# Changing a minibinder against a Rhodococcus PadR regulator

The starting design is a helical minibinder of 82 residues, modelled against a PadR family transcriptional regulator from Rhodococcus.

Starting design: NNFDDLESNMSEEAFSRFSSRVLDEIKSLMRQGKSSGEVVRRVIRILKRAKLSRGYREIMIEMVEEFFGEEDVKEIRKEVLQ

Target: MREFQRGAVRVHILHHAAQRGIHGAWMTRELSEHGYDISPGTLYPALHRLEAEGLLTSQQQVVEGRARRVYHVTDAGKRALDEDRKALAELAREVLGIHTPEHV

Predicted structure:
Amino acid sequence: MREFQRGAVRVHILHHAAQRGIHGAWMTRELSEHGYDISPGTLYPALHRLEAEGLLTSQQQVVEGRARRVYHVTDAGKRALDEDRKALAELAREVLGIHTPEHV
Amino acid sequence: NNFDDLESNMSEEAFSRFSSRVLDEIKSLMRQGKSSGEVVRRVIRILKRAKLSRGYREIMIEMVEEFFGEEDVKEIRKEVLQ
């Protein structure tokens, strides 16, 4: 379960970072709303690993007097997300019997 | 930097437990009505004593940022990452 959860969290992070800038507090709430009760102590290291791998970039921002580190997906991160989506679609088809469209 | 990696033996699960305790401490102090300065000093003391790798120190600082203003975060970074 831990390894599968880590993969799901990675895909979730990349998916949202491809749509907009994200920060850890927002991502914690988003994952909780989708049934992932993941601690900040697990989530924030995942953000840092993805940045270290070149899949995310980040910059410090000040929002209403609070410092926040905002992450954005890189081109490499977009490609990794595409590959992850394809693997997820194949897994769902094989394991769950779910039809998934083939597209990029 | 291999030196940072070699100095840290903390597992991901141990870090998660440690970080949860730090966040709980911050919340507890704030519920008690402690000033931001008092909370900042406590956080700095905890993080300086914890023997964390530089990577984990940077992660912890990011995790605590939402509780503090920009100048407080700057002080925490200065004290914890030197």
């Amino acid at each position: 379960m831990r390894e599968f959860q880590r993969g799901a969290v990675r895909v979730h992070i990349l998916h949202h970072a491809a749509q907009r800038g994200i920060h850890g507090a927002w991502m914690t709430r988003e994952l909780s709303e989708h049934g992932y009760d993941i601690s900040p102590g697990t989530l924030y290291p995942a953000l840092h690993r993805l940045e270290a791998e070149g899949l995310l970039t980040s910059q410090q921002q000040v929002v209403e007097g609070r410092a926040r580190r905002v992450y954005h997906v890189t081109d490499a991160g977009k490609r990794a997300l595409d590959e992850d989506r394809k693997a997820l679609a194949e897994l769902a088809r094989e394991v769950l019997g779910i039809h998934t469209p083939e597209h990029v | 930097n291999n030196f940072d990696d070699l100095e840290s033996n903390m597992s991901e699960e141990a870090f998660s437990r440690f970080s949860s305790r730090v966040l709980d401490e911050i919340k507890s102090l704030m519920r008690q009505g402690k000033s931001s300065g008092e909370v900042v000093r406590r956080v700095i003391r905890i993080l300086k004593r914890a023997k964390l790798s530089r990577g984990y120190r940077e992660i912890m600082i990011e995790m605590v940022e939402e509780f503090f203003g920009e100048e407080d975060v700057k002080e925490i970074r200065k004290e914890v990452l030197q």

Binder helices 1 and 3 cover a target helix, with F15, S16, L23, I59 and M63 gathered around target P40, G41, Y44, P45 and H48. Nearby, binder E12 and E13 pair with target arginines, while E62, E65, E66 and part of helix 4 reach the target's strands.

All structures and outcomes here are model predictions, and none has been checked by experiment. Each step is compared with the working design, the best one so far, and its changes are kept only if they improve on it.

## Step 1: E12->V/I59->V

What does E12->V/I59->V do to the strength of the complex?

Result: It is predicted to weaken it. Binder E12 loses its salt bridge to target R49. Binder V59 still meets target Y44, P45 and H48, but with one carbon fewer it may fit less snugly. Either change could outweigh the new salt bridge between binder E66 and target R68.

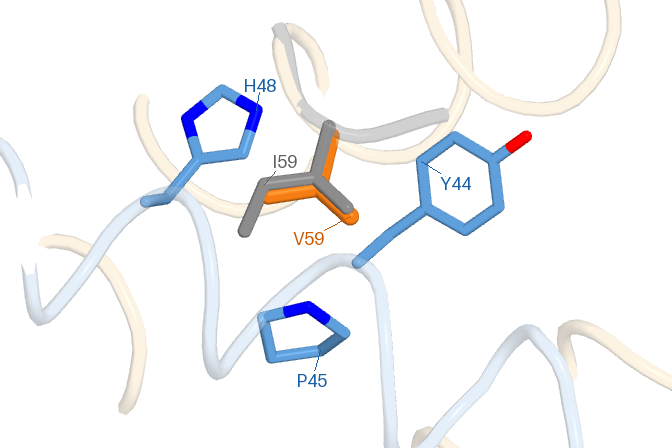
I59->V beside target Y44, P45 and H48, with the old side chain gray, the new one orange and target residues blue. The close-ups each come from a single predicted structure, whose polar contacts are dashed; some don't hold up in repeat predictions, and the text doesn't count them.

## Step 2: F15->Y/E62->L

Does the F15->Y/E62->L variant gain or lose affinity?

Result: It loses much of its predicted affinity. Binder Y15 keeps target P45 and adds G41. Leucine at 62 cannot make the glutamate's hydrogen bonds to target H48 and Y71, and it no longer rests against Y44 or Y71. Binder E66 gains hydrogen bonds, but E12 and E65 lose their links to target R49 and Q60. Poorer coverage of the target tyrosines is one plausible cause.

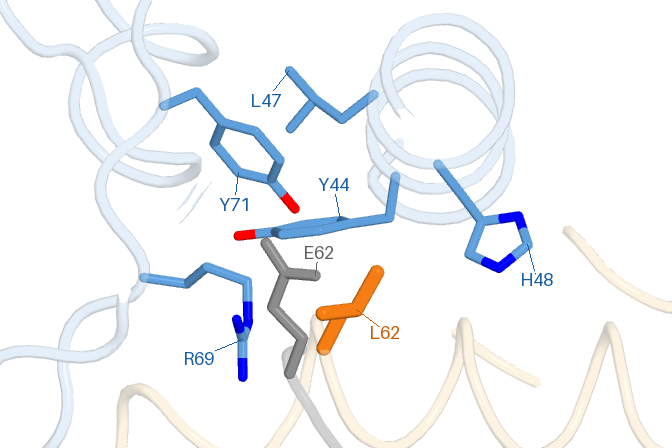
E62->L among target Y44, H48, R69 and Y71.

## Step 3: S19->D/E65->D

What is the verdict on S19->D/E65->D: tighter, looser or the same?

Result: Far looser in the model, with no reliable placement of the binder. Beforehand, binder S19 grazes target G41 and binder E65 hydrogen-bonds to target Q60. Aspartate may bring an unpaired charge near the packed center at 19, or fall short of its partner at 65.

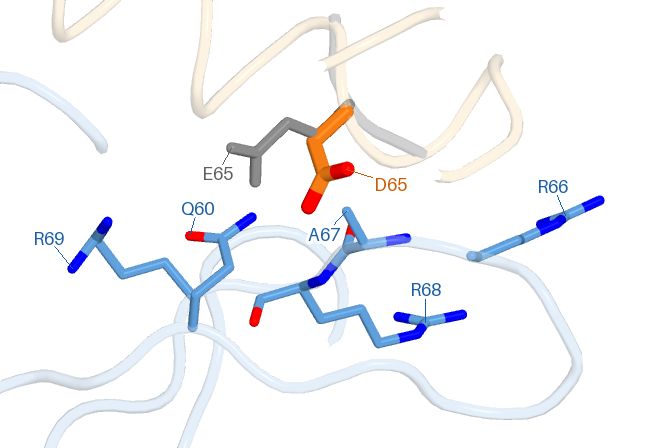
E65->D, overlaid on the earlier pose, near target Q60, A67 and R69.

## Step 4: E13->Q/E58->D

True or false: E13->Q/E58->D would favor binding?

Result: False; predicted binding is about the same, so the starting design stays. Binder Q13 gives up the salt bridge to target R2, and position 58 has no lasting contact in either form. Binder V73 also leaves target A67. Both lost contacts appear dispensable.

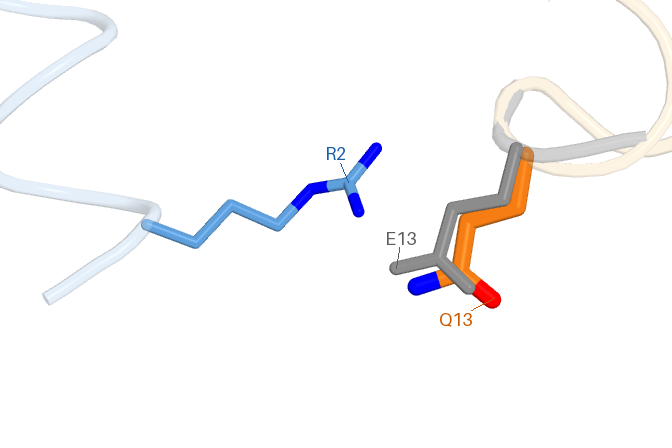
E13->Q beside target R2.

## Step 5: E12->V/I59->Y

How does E12->V/I59->Y affect the strength of the complex?

Result: It is expected to weaken it greatly. No dependable bound arrangement emerges. Valine again removes the charge that pairs with target R49. Since step 1 shares that change and suffers less, the extra damage points to binder Y59, probably too bulky for the space against target Y44, P45 and H48.

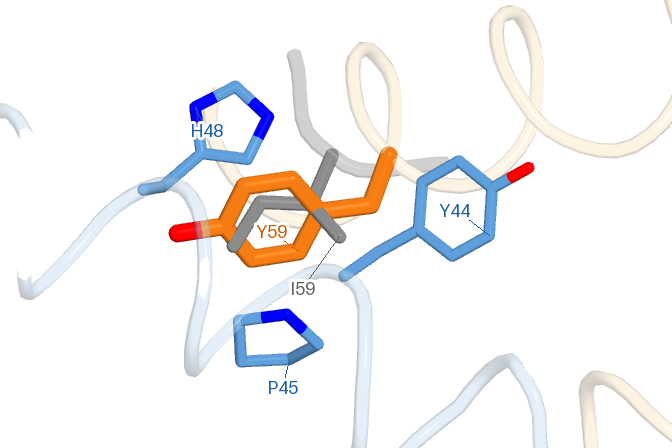
I59->Y with target Y44, P45 and H48.

## Step 6: S16->A/E62->Y

Is affinity gained or lost with S16->A/E62->Y?

Result: Predicted affinity is gained, and both changes enter the working design. Binder A16 stays against target G41 without serine's hydrogen bond to S39. Binder Y62 gives up the glutamate's hydrogen bonds but lies against target Y44, R69 and Y71, whose flat groups should suit an aromatic ring.

Elsewhere, binder F15 reaches target G41, binder E58 hydrogen-bonds to target H48, and binder E65 trades target Q60 for a salt bridge with R69. Neither change can be credited alone.

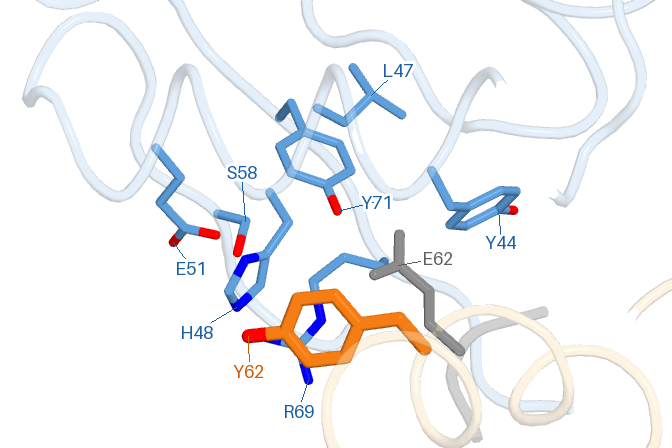
E62->Y among target Y44, H48, R69 and Y71.

## Step 7: E12->L/Y62->F

Is binding tighter, looser or the same with E12->L/Y62->F?

Result: Much looser, as computed. Binder E12, paired with target R6 in the working design, exchanges that salt bridge for leucine's nonpolar contact with P45. Binder F62 keeps target Y44 and R69 but loses Y71. The missing charge, the missing hydroxyl or both could be responsible.

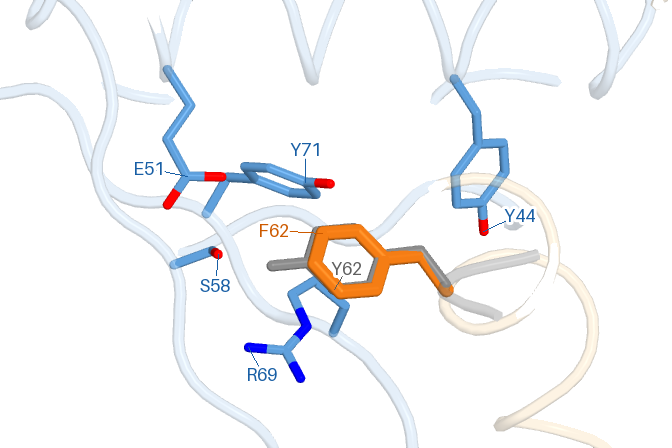
Y62->F with target Y44, E51, S58, R69 and Y71.

## Step 8: E58->S/I59->W

True or false: E58->S/I59->W would improve on the working design's binding?

Result: False; binding is predicted to suffer badly, and the binder's position becomes uncertain. Serine may be too short to keep binder E58's hydrogen bond to target H48. Tryptophan at 59, like tyrosine earlier, probably crowds the target helix.

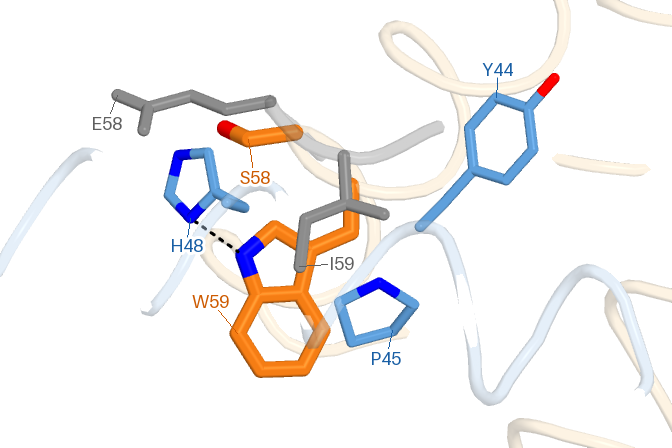
E58->S/I59->W near target Y44, P45 and H48.

## Step 9: F3->A/A16->F

What happens to the strength of the complex with F3->A/A16->F?

Result: It falls sharply in the model, which finds no convincing way to seat the binder. Binder A16 sits against target G41, where the lack of a side chain allows a close approach that a phenyl ring would likely obstruct. Binder F3 has no stable target contact, though replacing it could affect the binder's own fold.

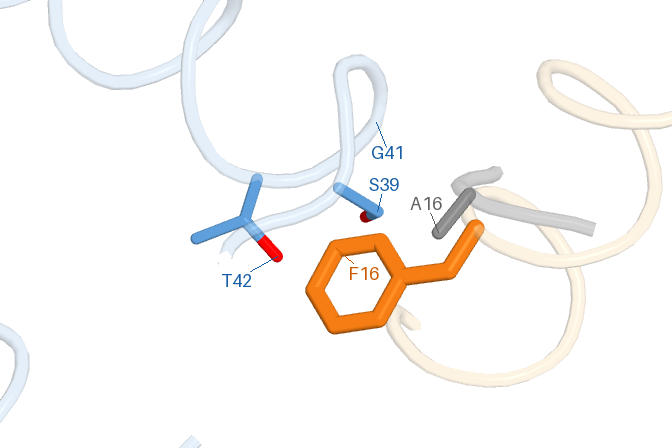
A16->F beside target S39, G41 and T42.

## Step 10: E65->D/F67->T

Does E65->D/F67->T raise or lower affinity?

Result: It lowers predicted affinity greatly. The shorter binder D65 still touches target A67 but loses the salt bridge to R69. Binder T67 and E66 gain backbone hydrogen bonds with target R66, while binder F68 loses its main-chain bond to target A67. The new bonds apparently do not make up for the old ones.

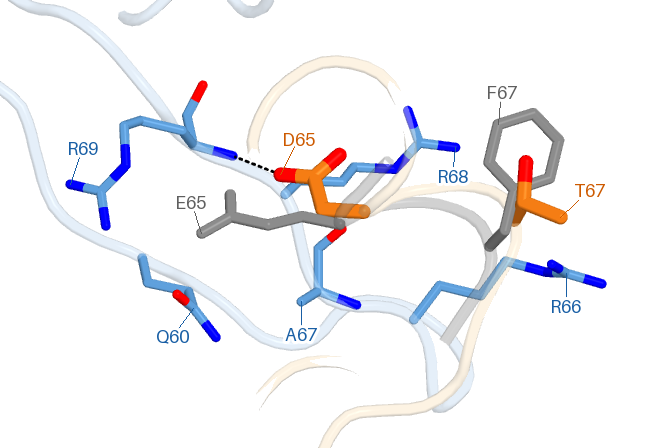
E65->D/F67->T near target Q60, R66, A67 and R69.

## Step 11: G55->E/E70->V

What is the verdict on G55->E/E70->V: tighter, looser or unchanged?

Result: Tighter by prediction, and both changes join the working design. Binder G55 only brushes target H48, whereas glutamate supplies a side chain that rests against it. On helix 4, binder V70 skims target Q60 and V62, making less contact with V62 than the glutamate does.

Binder E65 regains its hydrogen bond to target Q60, and binder E58 loses its bond to target H48. The benefit may come from the added packing at 55, a better placed E65, or both.

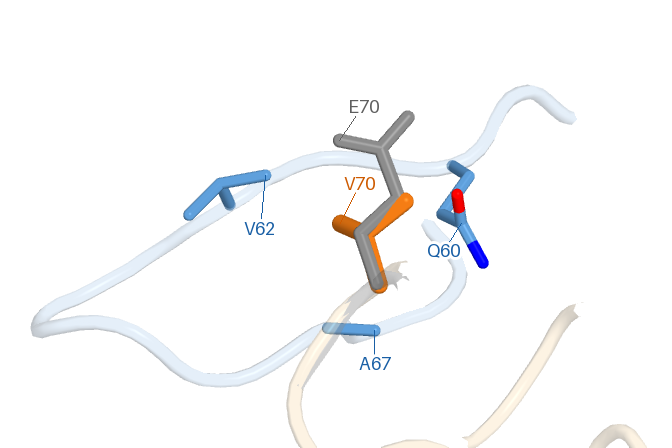
E70->V beside target Q60, V62 and A67.

## Step 12: E65->R/F67->G

True or false: E65->R/F67->G would favor binding?

Result: False; it is expected to disfavor binding strongly. Binder R65 touches target A67 but loses the links to Q60 and R69, and its positive charge may repel R69. Glycine at binder position 67 drops a faint contact with target R66 and may loosen the backbone. Binder F68 again loses its bond to target A67.

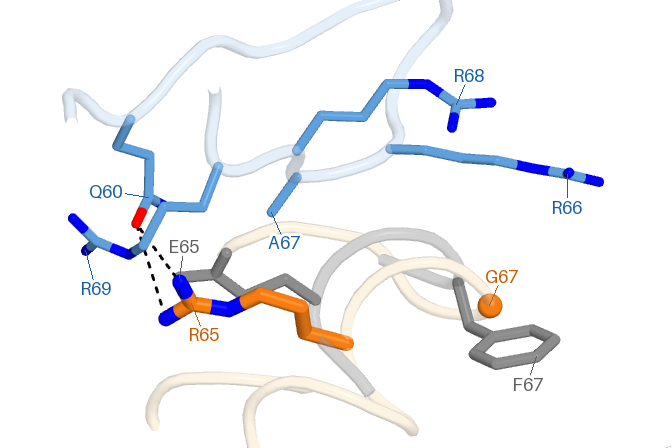
E65->R/F67->G near target Q60, R66, A67 and R69.

## Step 13: I59->A/F68->A

What does I59->A/F68->A do to the strength of the complex?

Result: It greatly weakens the modelled complex. Binder A59 reaches target Y44 but no longer P45 or H48, and binder loop residue 68 loses its main-chain bond to target A67. The binder shifts, its E65 leaving target Q60 and R69 as its E66 finds target H23 and G24. Alanine can make the same backbone bonds as phenylalanine, so the loss at 68 is probably indirect.

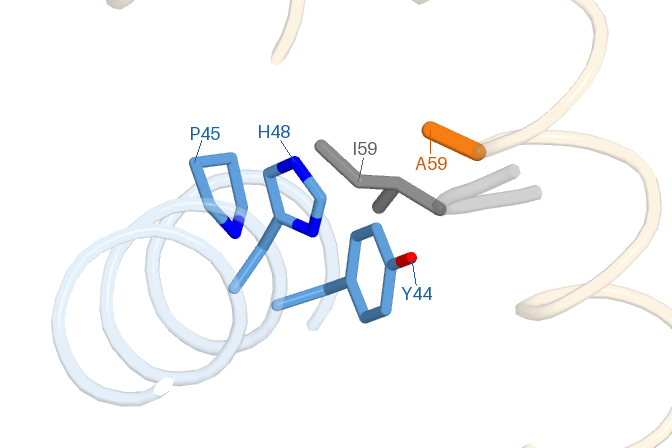
I59->A with target Y44, P45 and H48.

## Step 14: Y62->F/E66->K

Does the Y62->F/E66->K variant gain or lose affinity?

Result: It loses a great deal of computed affinity. As in step 7, binder F62 lacks the contact with target Y71, which suggests a role for the hydroxyl. Binder position 66 makes only light contacts either way, but lysine brings positive charge near target R66 and may add to the cost.

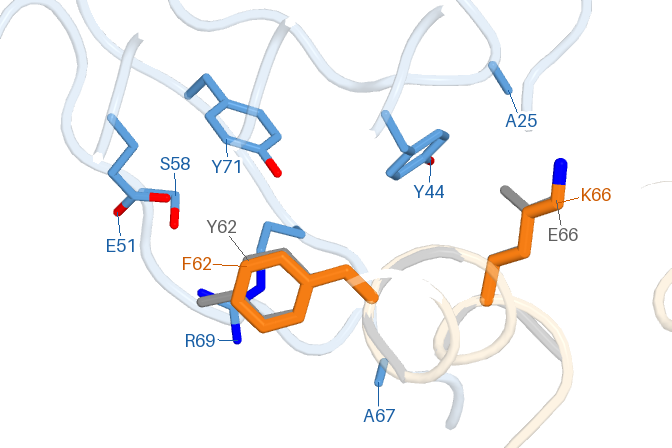
Y62->F/E66->K with target A25, Y44, A67, R69 and Y71.

## Step 15: E58->L/E66->L

Does E58->L/E66->L leave binding tighter, looser or the same?

Result: Far looser, according to the prediction. Both binder positions only skim the target before and after, 58 at H48 and 66 around R66 and A67, so their direct contacts explain little. Binder E65 loses its bond to target Q60, and binder R77 approaches the like-charged target R69. Removing negative charge may also reduce attraction to this arginine-rich surface.

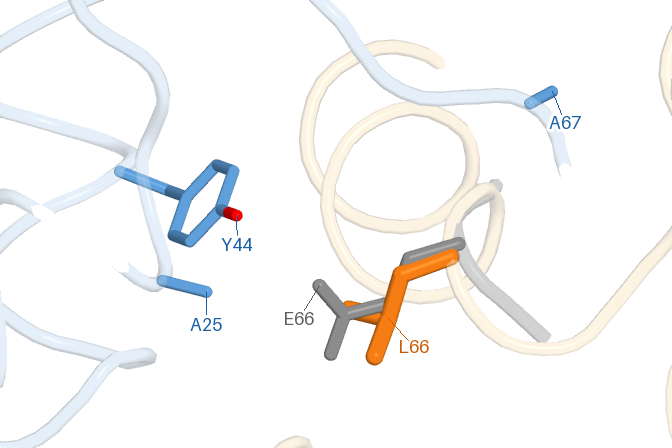
E66->L near target A25, Y44 and A67.

## Step 16: N9->Q/M63->S

True or false: relative to the working design, N9->Q/M63->S would favor binding?

Result: False; predicted binding is much weaker. Binder M63 spans target P40, G41 and Y44, whereas the small, polar serine reaches only Y44. Binder Q9 loses asparagine's glancing contacts with target E3 and R6. A gap at 63 seems the likelier cause, though the changes are not tested separately.

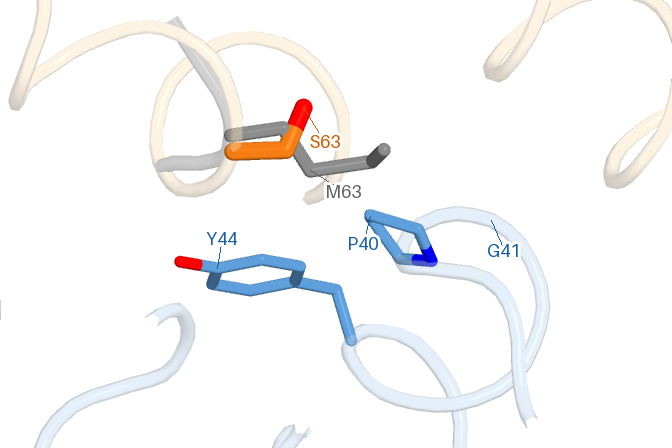
M63->S beside target P40, G41 and Y44.

## What does this target want from a binder?

The best design comes from step 11 and carries S16->A/G55->E/E62->Y/E70->V. It is predicted to bind far better than the starting design, with a confidently modelled interface.

Final design: NNFDDLESNMSEEAFARFSSRVLDEIKSLMRQGKSSGEVVRRVIRILKRAKLSREYREIMIYMVEEFFGVEDVKEIRKEVLQ

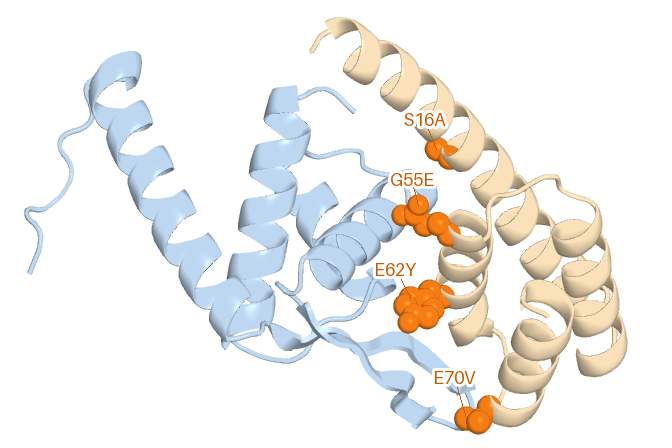
The whole final complex, with the target pale blue, the binder pale orange and the changed side chains as orange spheres.

The predictions favor a closely fitted nonpolar center, with binder F15, A16, L23, I59 and M63 covering the target helix from P40 to H48. They prefer a small residue at 16, isoleucine at 59 and a long nonpolar side chain at 63. Alongside these, they favor tyrosine at 62 against target Y44, R69 and Y71.

Around the center, they favor binder glutamates: E12 for target R6 and R49, E55 against target H48, and E65 for target Q60 and R69. The binder loop at F68 is best left able to bond with the backbone of target A67.

Because every change comes paired with another, these preferences are inferences. With that caution, the predictions argue against bulky rings at 16 or 59, smaller side chains at 59 or 63, and leucine or phenylalanine at 62. They also disfavor aspartate at 19 or 65, and removing or reversing the negative charge at 12, 65 or 66.